Scientist: A glutamate sits beside two methionines on a helix of our target, a MarR family transcriptional regulator from Pyrodictiaceae.

The target sequence is: MFFKTKTWRNLPLEYLILEELERRGGRARDSELYEAISGQTSATFAELLKALMKLEMQGLVEVIVVKEDVREVRLARQTR

The starting minibinder is: NSSFFSLEEESEAEIVERIKRKLYRWINWIESLSGDNEVIKEKARQFRYKVATSGSAKELYKLLEEFMEYFLEVLEQQ

The predicted pose of the binder on its target:
Amino acid sequence: MFFKTKTWRNLPLEYLILEELERRGGRARDSELYEAISGQTSATFAELLKALMKLEMQGLVEVIVVKEDVREVRLARQTR
Amino acid sequence: NSSFFSLEEESEAEIVERIKRKLYRWINWIESLSGDNEVIKEKARQFRYKVATSGSAKELYKLLEEFMEYFLEVLEQQ
Repeated sequence: MFFKTKTWRNLPLEYLILEELERRGGRARDSELYEAISGQTSATFAELLKALMKLEMQGLVEVIVVKEDVREVRLARQTR
Repeated sequence: NSSFFSLEEESEAEIVERIKRKLYRWINWIESLSGDNEVIKEKARQFRYKVATSGSAKELYKLLEEFMEYFLEVLEQQ
């Protein structure tokens, strides 16, 4: 039983985003990510974008434009 | 010239192109989130121009840091 309070509120947004992407098979729309993350933390949309920028600059995700106003975030590599 | 490094190593031009592509996509995304904000549109144009005229990866990384800092401030005010 390790669902104690130890880490459930202190995880960085970057980690929550990566975990959510993995749960979805390696990709998710930006709106899906925002809804999932905002239900788990009090992060603002600006904080979410900052985390996504960091992840893409680190080479961990890619942001793809799927349609004119729809973006999809993908894990850069799903190996391991 | 490039025969010396024909494998696994990206040339500086290839690195520059890859970084430019990432920067253009982020600029486009931020602009789309701003709707019709004229100030943000003008800044986006200025950043695109600086990216287009840059020829080194070091310059592009500096532009990237400036871009992130500027747009993070703007987004936090919304």

How do they meet?

Colleague: That glutamate, Glu56, forms a salt bridge with binder Arg25 and a hydrogen bond with binder Trp26, both in helix 1. From helix 3, binder Met68 and Leu64 rest against target Met53 and Met57, respectively. All structures and outcomes here come from computation rather than measurement.

Scientist: With that design as the reference, what do Ile30Glu and Leu33Trp do in helix 1?

Colleague: Predicted affinity is lower. Ile30 originally touches target Met53, while Leu33 grazes the site. A charge beside methionine may be unfavorable, but this candidate cannot be placed reliably.

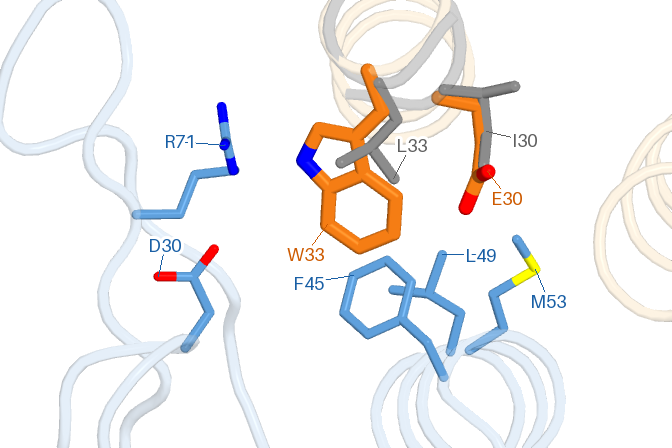
Ile30Glu and Leu33Trp near target Leu49, Met53 and Arg71, with old side chains gray, new ones orange and target residues blue. Throughout, dashed lines are the polar contacts of just the one model drawn; the text counts only contacts that most of the models share.

Scientist: And Phe71Met, in helix 3?

Colleague: It is predicted to stabilize the complex and becomes the reference. Phenylalanine has no lasting contact, whereas methionine reaches target Leu49 and Met53, perhaps through its flexibility. Binder Arg18 also gains a hydrogen bond to the target's Met57 backbone.

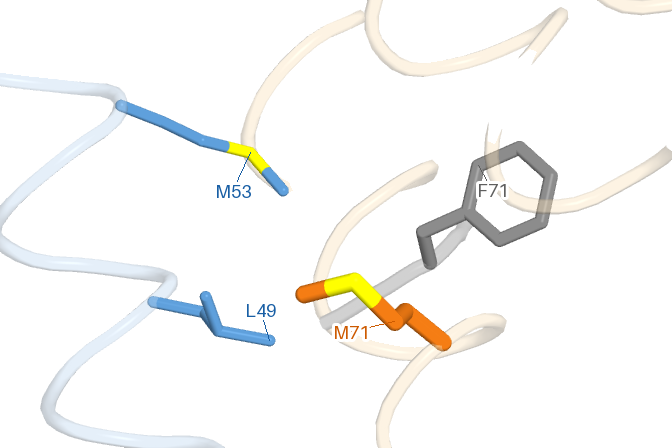
Phe71Met with target Leu49 and Met53.

Scientist: What about Leu23Ile with Leu75Lys?

Colleague: That is a poorer predicted binder. The leucines touch target Met57 and Ala46, respectively, and neither replacement holds a contact. Binder Lys22 also loses its salt bridge to target Glu56.

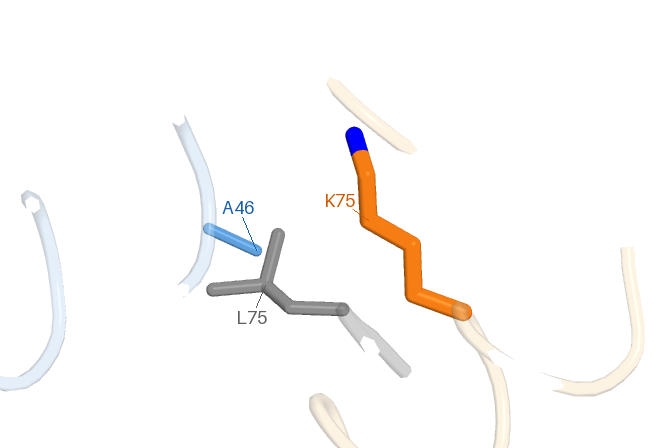
Leu75Lys with target Ala46.

Scientist: Lys22Asn, Glu65Arg and Phe67Met?

Colleague: Predicted affinity is far lower. In the reference, Lys22 and Glu65 pair with target Glu56 and Lys54, and Phe67 meets target Met53. Losing complementary charges may hurt, though the new arrangement is uncertain.

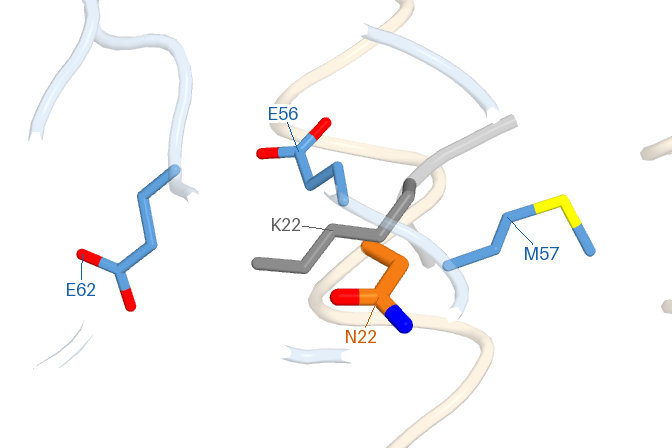
Lys22Asn near target Glu56 and Met57.

Scientist: How do Leu23Trp and Met71Gln fare?

Colleague: They are predicted to destabilize the complex. Tryptophan adds target Met53 to its position's contacts, but glutamine loses it, keeping only Leu49. A polar amide may suit this greasy patch poorly.

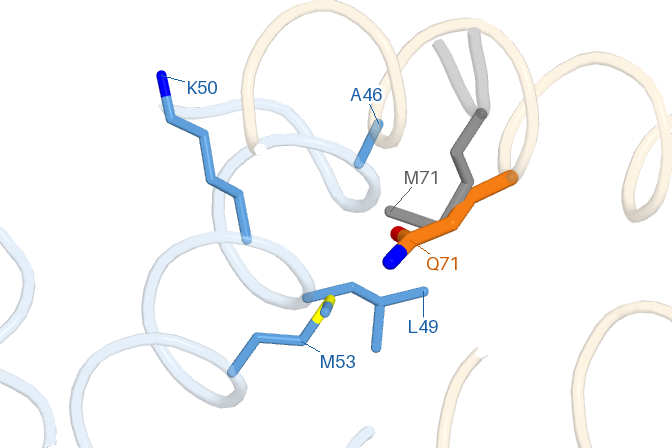
Met71Gln near target Leu49 and Met53.

Scientist: Leu33Arg, Glu65His and Leu75Val?

Colleague: This candidate is a much poorer predicted binder. Leu33 has no regular partner, but the other mutations replace residues touching target Lys54 and Ala46. Without a dependable model of the complex, the cause stays open.

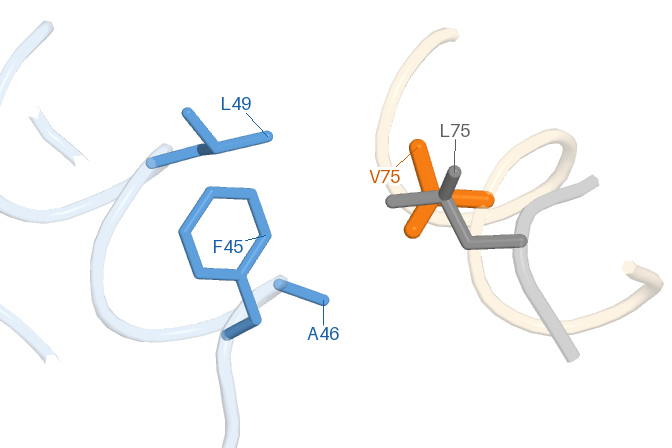
Leu75Val near target Phe45, Ala46 and Leu49.

Scientist: What about Phe5Ile and Trp29Ile?

Colleague: Predicted affinity is higher, and both carry forward. Position 5 lies in a loop without stable target contact. At 29, isoleucine keeps target Arg71 and trades Leu49 for Val65 on a strand, while binder Trp26 gains target Leu52. The smaller side chain may let its neighbor settle.

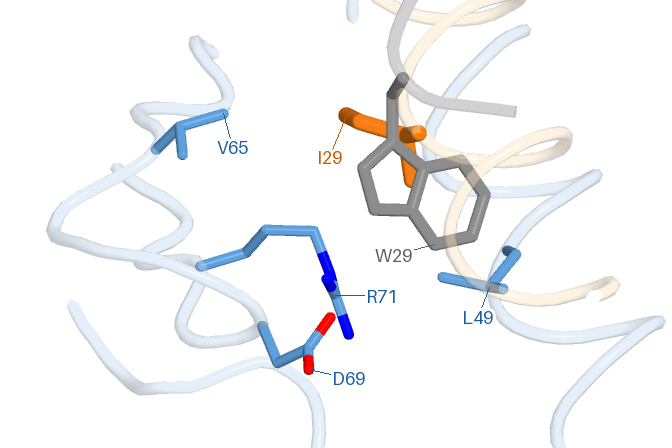
Trp29Ile with target Leu49, Val65 and Arg71.

Scientist: Trp26Phe with Leu63Val?

Colleague: The pair is predicted to destabilize the complex. Phenylalanine lacks the ring NH that bonds to target Glu56, and here it also loses target Leu49 and Leu52. Binder position 63 makes no persistent contact either way, though it could matter indirectly.

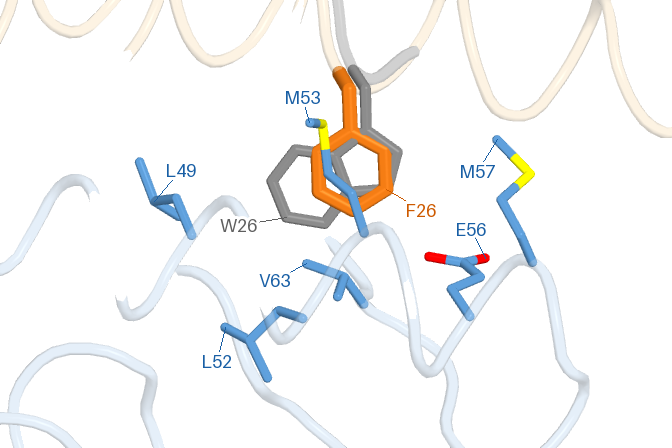
Trp26Phe among target Leu49, Leu52, Met53 and Glu56.

Scientist: Arg25Pro and Glu69Arg?

Colleague: They give a poorer predicted binder. Salt bridges to target Glu56 and Lys50 disappear, as does a hydrogen bond to the target's Val63 backbone. Proline still touches target Val65 but may strain helix 1.

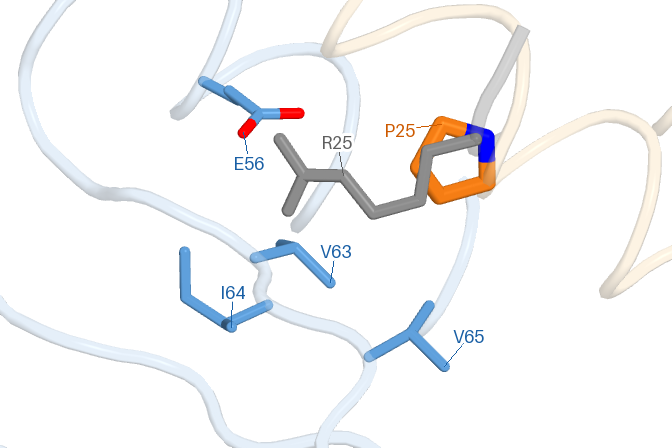
Arg25Pro near target Glu56, Val63 and Val65.

Scientist: And Arg25Lys with Glu76Gly?

Colleague: Predicted affinity rises, making this the reference. Lysine preserves arginine's links to target Glu56, Val63 and Val65. Glycine gives up a hydrogen bond to target Thr44 and only brushes Ala46, so the contacts do not explain the gain.

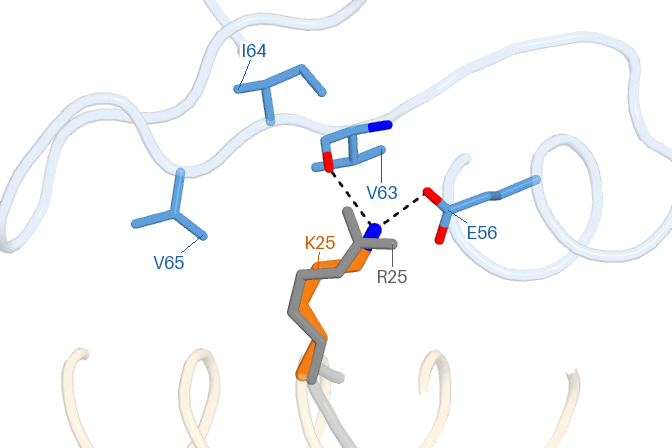
Arg25Lys near target Glu56, Val63 and Val65.

Scientist: What happens with Trp26Val, Met71Ile and Leu75Phe?

Colleague: They are predicted to destabilize the complex greatly. Valine loses target Leu49, Leu52, Glu56 and Val63, touching just the methionines, and isoleucine retains only target Leu49. Phe75 spreads over target Phe45, Ala46 and Leu49, apparently without compensating.

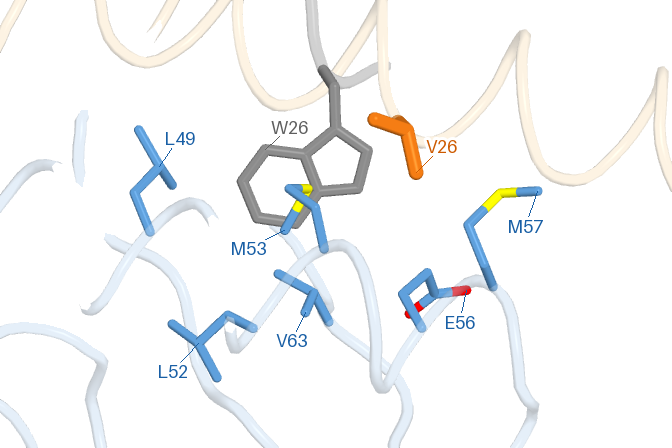
Trp26Val among target Leu49, Met53, Met57 and Val63.

Scientist: Lys25Leu and Gln78Tyr?

Colleague: Predicted affinity falls sharply. Leucine lies against target Val63 and Val65 but cannot supply lysine's salt bridge or hydrogen bond. The binder's terminal residue hardly engages the target in either form, so position 25 is the likelier cause.

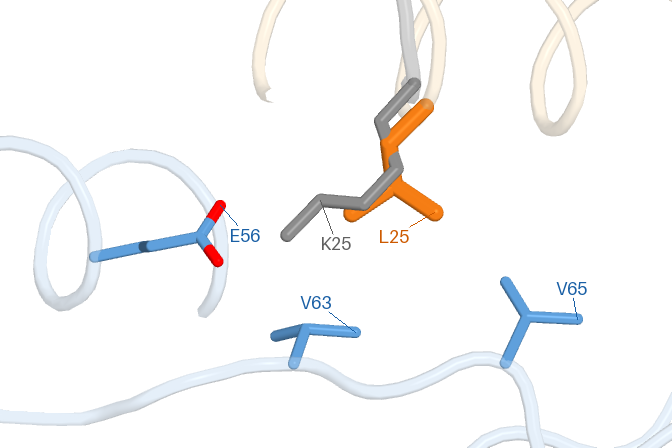
Lys25Leu with target Glu56, Val63 and Val65.

Scientist: Lys22Val, Trp26Phe and Leu64Val?

Colleague: This is a better predicted binder and the new reference. Val22 keeps target Glu56 and Met57 and adds Met53, while Val64 stays on Met57. Phe26 loses the hydrogen bond but this time holds target Leu49, Leu52, Met53 and Val63. Its fit seems to depend on its neighbors, though no single mutation can take the credit.

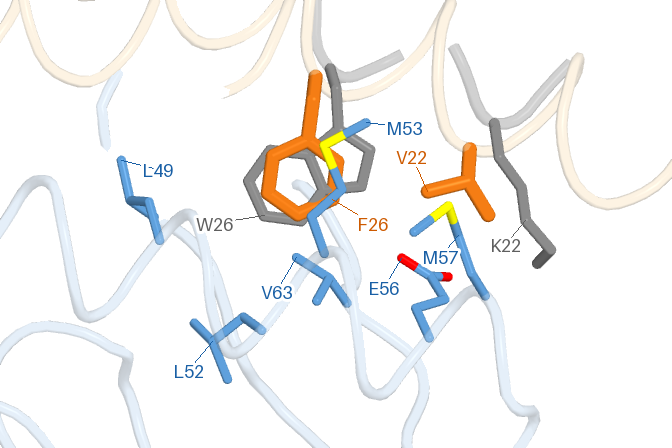
Trp26Phe and Lys22Val near target Leu49, Met53, Glu56 and Met57.

Scientist: How about Asn1His, Phe26Trp and Met71Phe?

Colleague: Predicted affinity is much lower. Position 1 stays unengaged, tryptophan regains its bond to target Glu56, and Phe71 trades target Lys50 for Met53. However, binder Val22 and Leu23 both lose Met53, so the bulkier residues may crowd that patch.

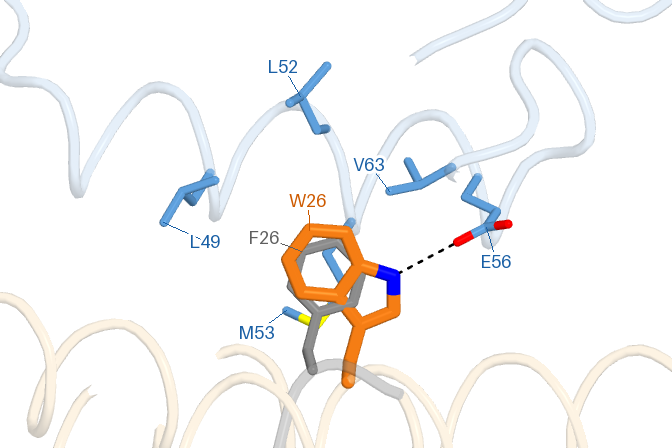
Phe26Trp among target Leu49, Met53 and Glu56.

Scientist: Ser6Asp, Ile19Val and Ser32Met?

Colleague: Together they are predicted to stabilize the complex, and all join the reference. Serine 32 only skims the target, whereas methionine reaches its Val65 and Glu68, plausibly extending the interface. Val19 sits more firmly against target Met57, and loop position 6 remains without a steady partner.

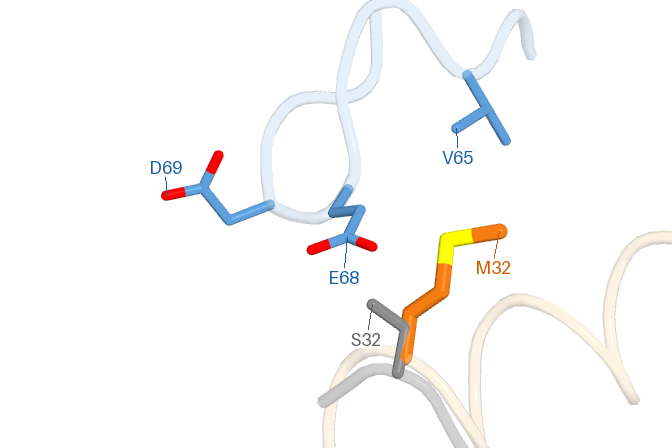
Ser32Met with target Val65, Glu68 and Asp69.

Scientist: Phe26Asp and Val64Leu?

Colleague: That makes a far poorer predicted binder. Aspartate keeps only target Met53 from the ring's hydrophobic partners and puts negative charge near target Glu56, probably repelling it. Binder position 64 touches target Met57 either way.

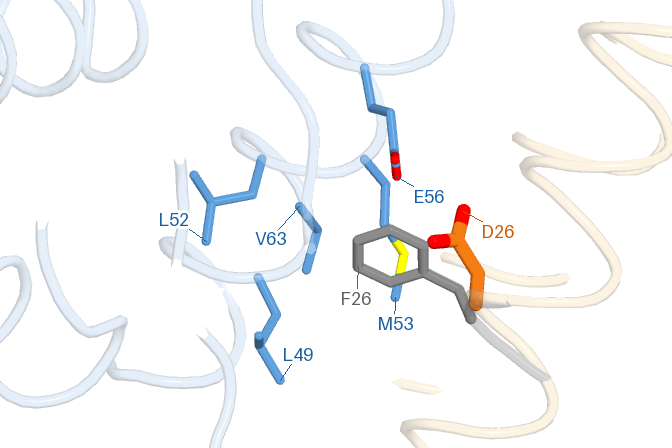
Phe26Asp among target Leu49, Met53 and Glu56.

Scientist: What does Val22Asn do alone?

Colleague: It lowers predicted affinity. Asparagine keeps target Met57 but loses Glu56, against which binder Lys25 also stops packing. Nonpolar carbon, from valine or the earlier lysine's stem, seems to fit better here.

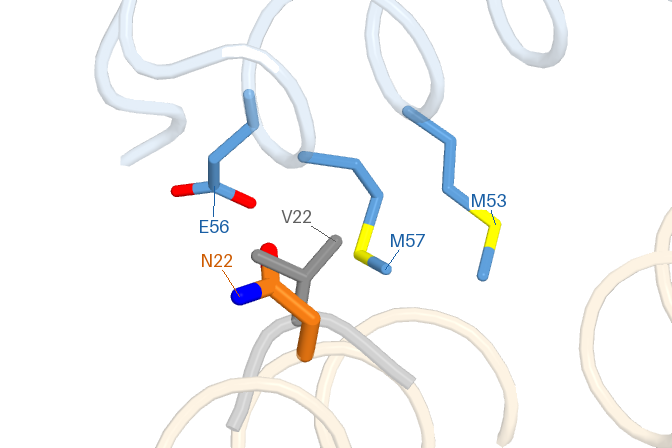
Val22Asn with target Met53, Glu56 and Met57.

Scientist: Leu23Lys, Leu72Phe and Leu75Ile?

Colleague: They are predicted to destabilize the complex substantially. Positions 72 and 75 keep their partners around target Ala46, but Lys23 loses target Met53, and binder Met32 leaves target Val65. Putting a charge at a hydrophobic position is a plausible cause, though it is not isolated.

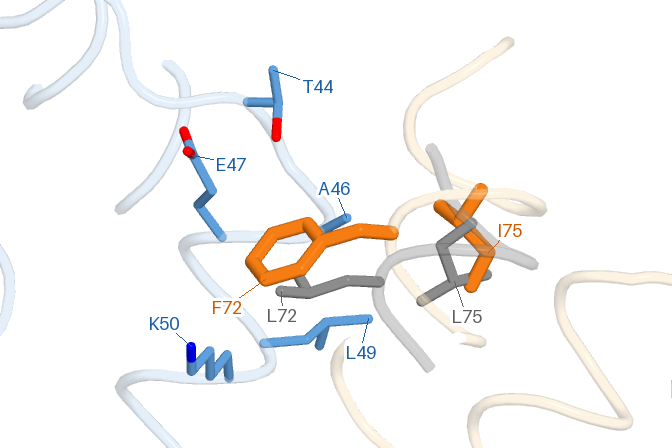
Leu72Phe and Leu75Ile near target Ala46, Glu47 and Lys50.

Scientist: Which design is best overall?

Colleague: The reference that gains Ser6Asp, Ile19Val and Ser32Met is a far better predicted binder than the start, with a confidently modelled interface. It also carries Phe5Ile, Lys22Val, Arg25Lys, Trp26Phe, Trp29Ile, Leu64Val, Phe71Met and Glu76Gly.

Its sequence is: NSSFIDLEEESEAEIVERVKRVLYKFINIIEMLSGDNEVIKEKARQFRYKVATSGSAKELYKLVEEFMEYMLEVLGQQ

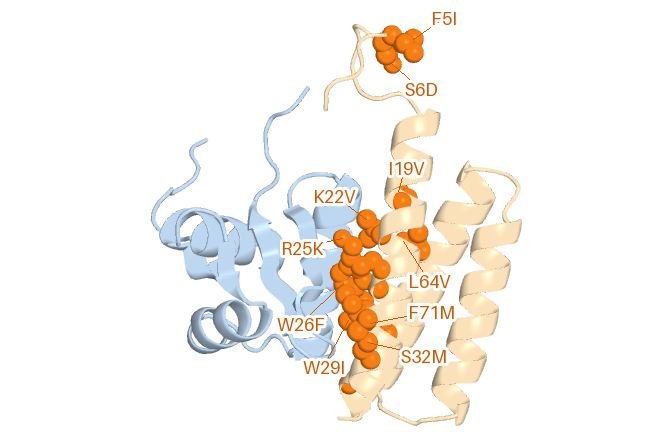
The final complex, with the target pale blue, the binder pale orange and side chains that differ from the start as orange spheres.

Scientist: So what does this target want from a binder?

Colleague: In helix 1, the predictions favor an aromatic ring at 26 against target Leu49, Leu52, Met53 and Val63, beside a positive residue at 25 that reaches target Glu56 and the Val63 backbone. They favor aliphatic side chains at 19, 22 and 23 over the target's methionines, with Ile29 and Met32 extending toward target Val65. In helix 3, they favor flexible methionine at 71 against target Leu49, and leucines at 72 and 75 near target Ala46.

They disfavor a small or acidic residue at 26, an uncharged one at 25, asparagine at 22, and polar or charged replacements at 23, 71 and 75. Most of these preferences are inferred from combined mutations, since only Phe71Met and Val22Asn are assessed alone.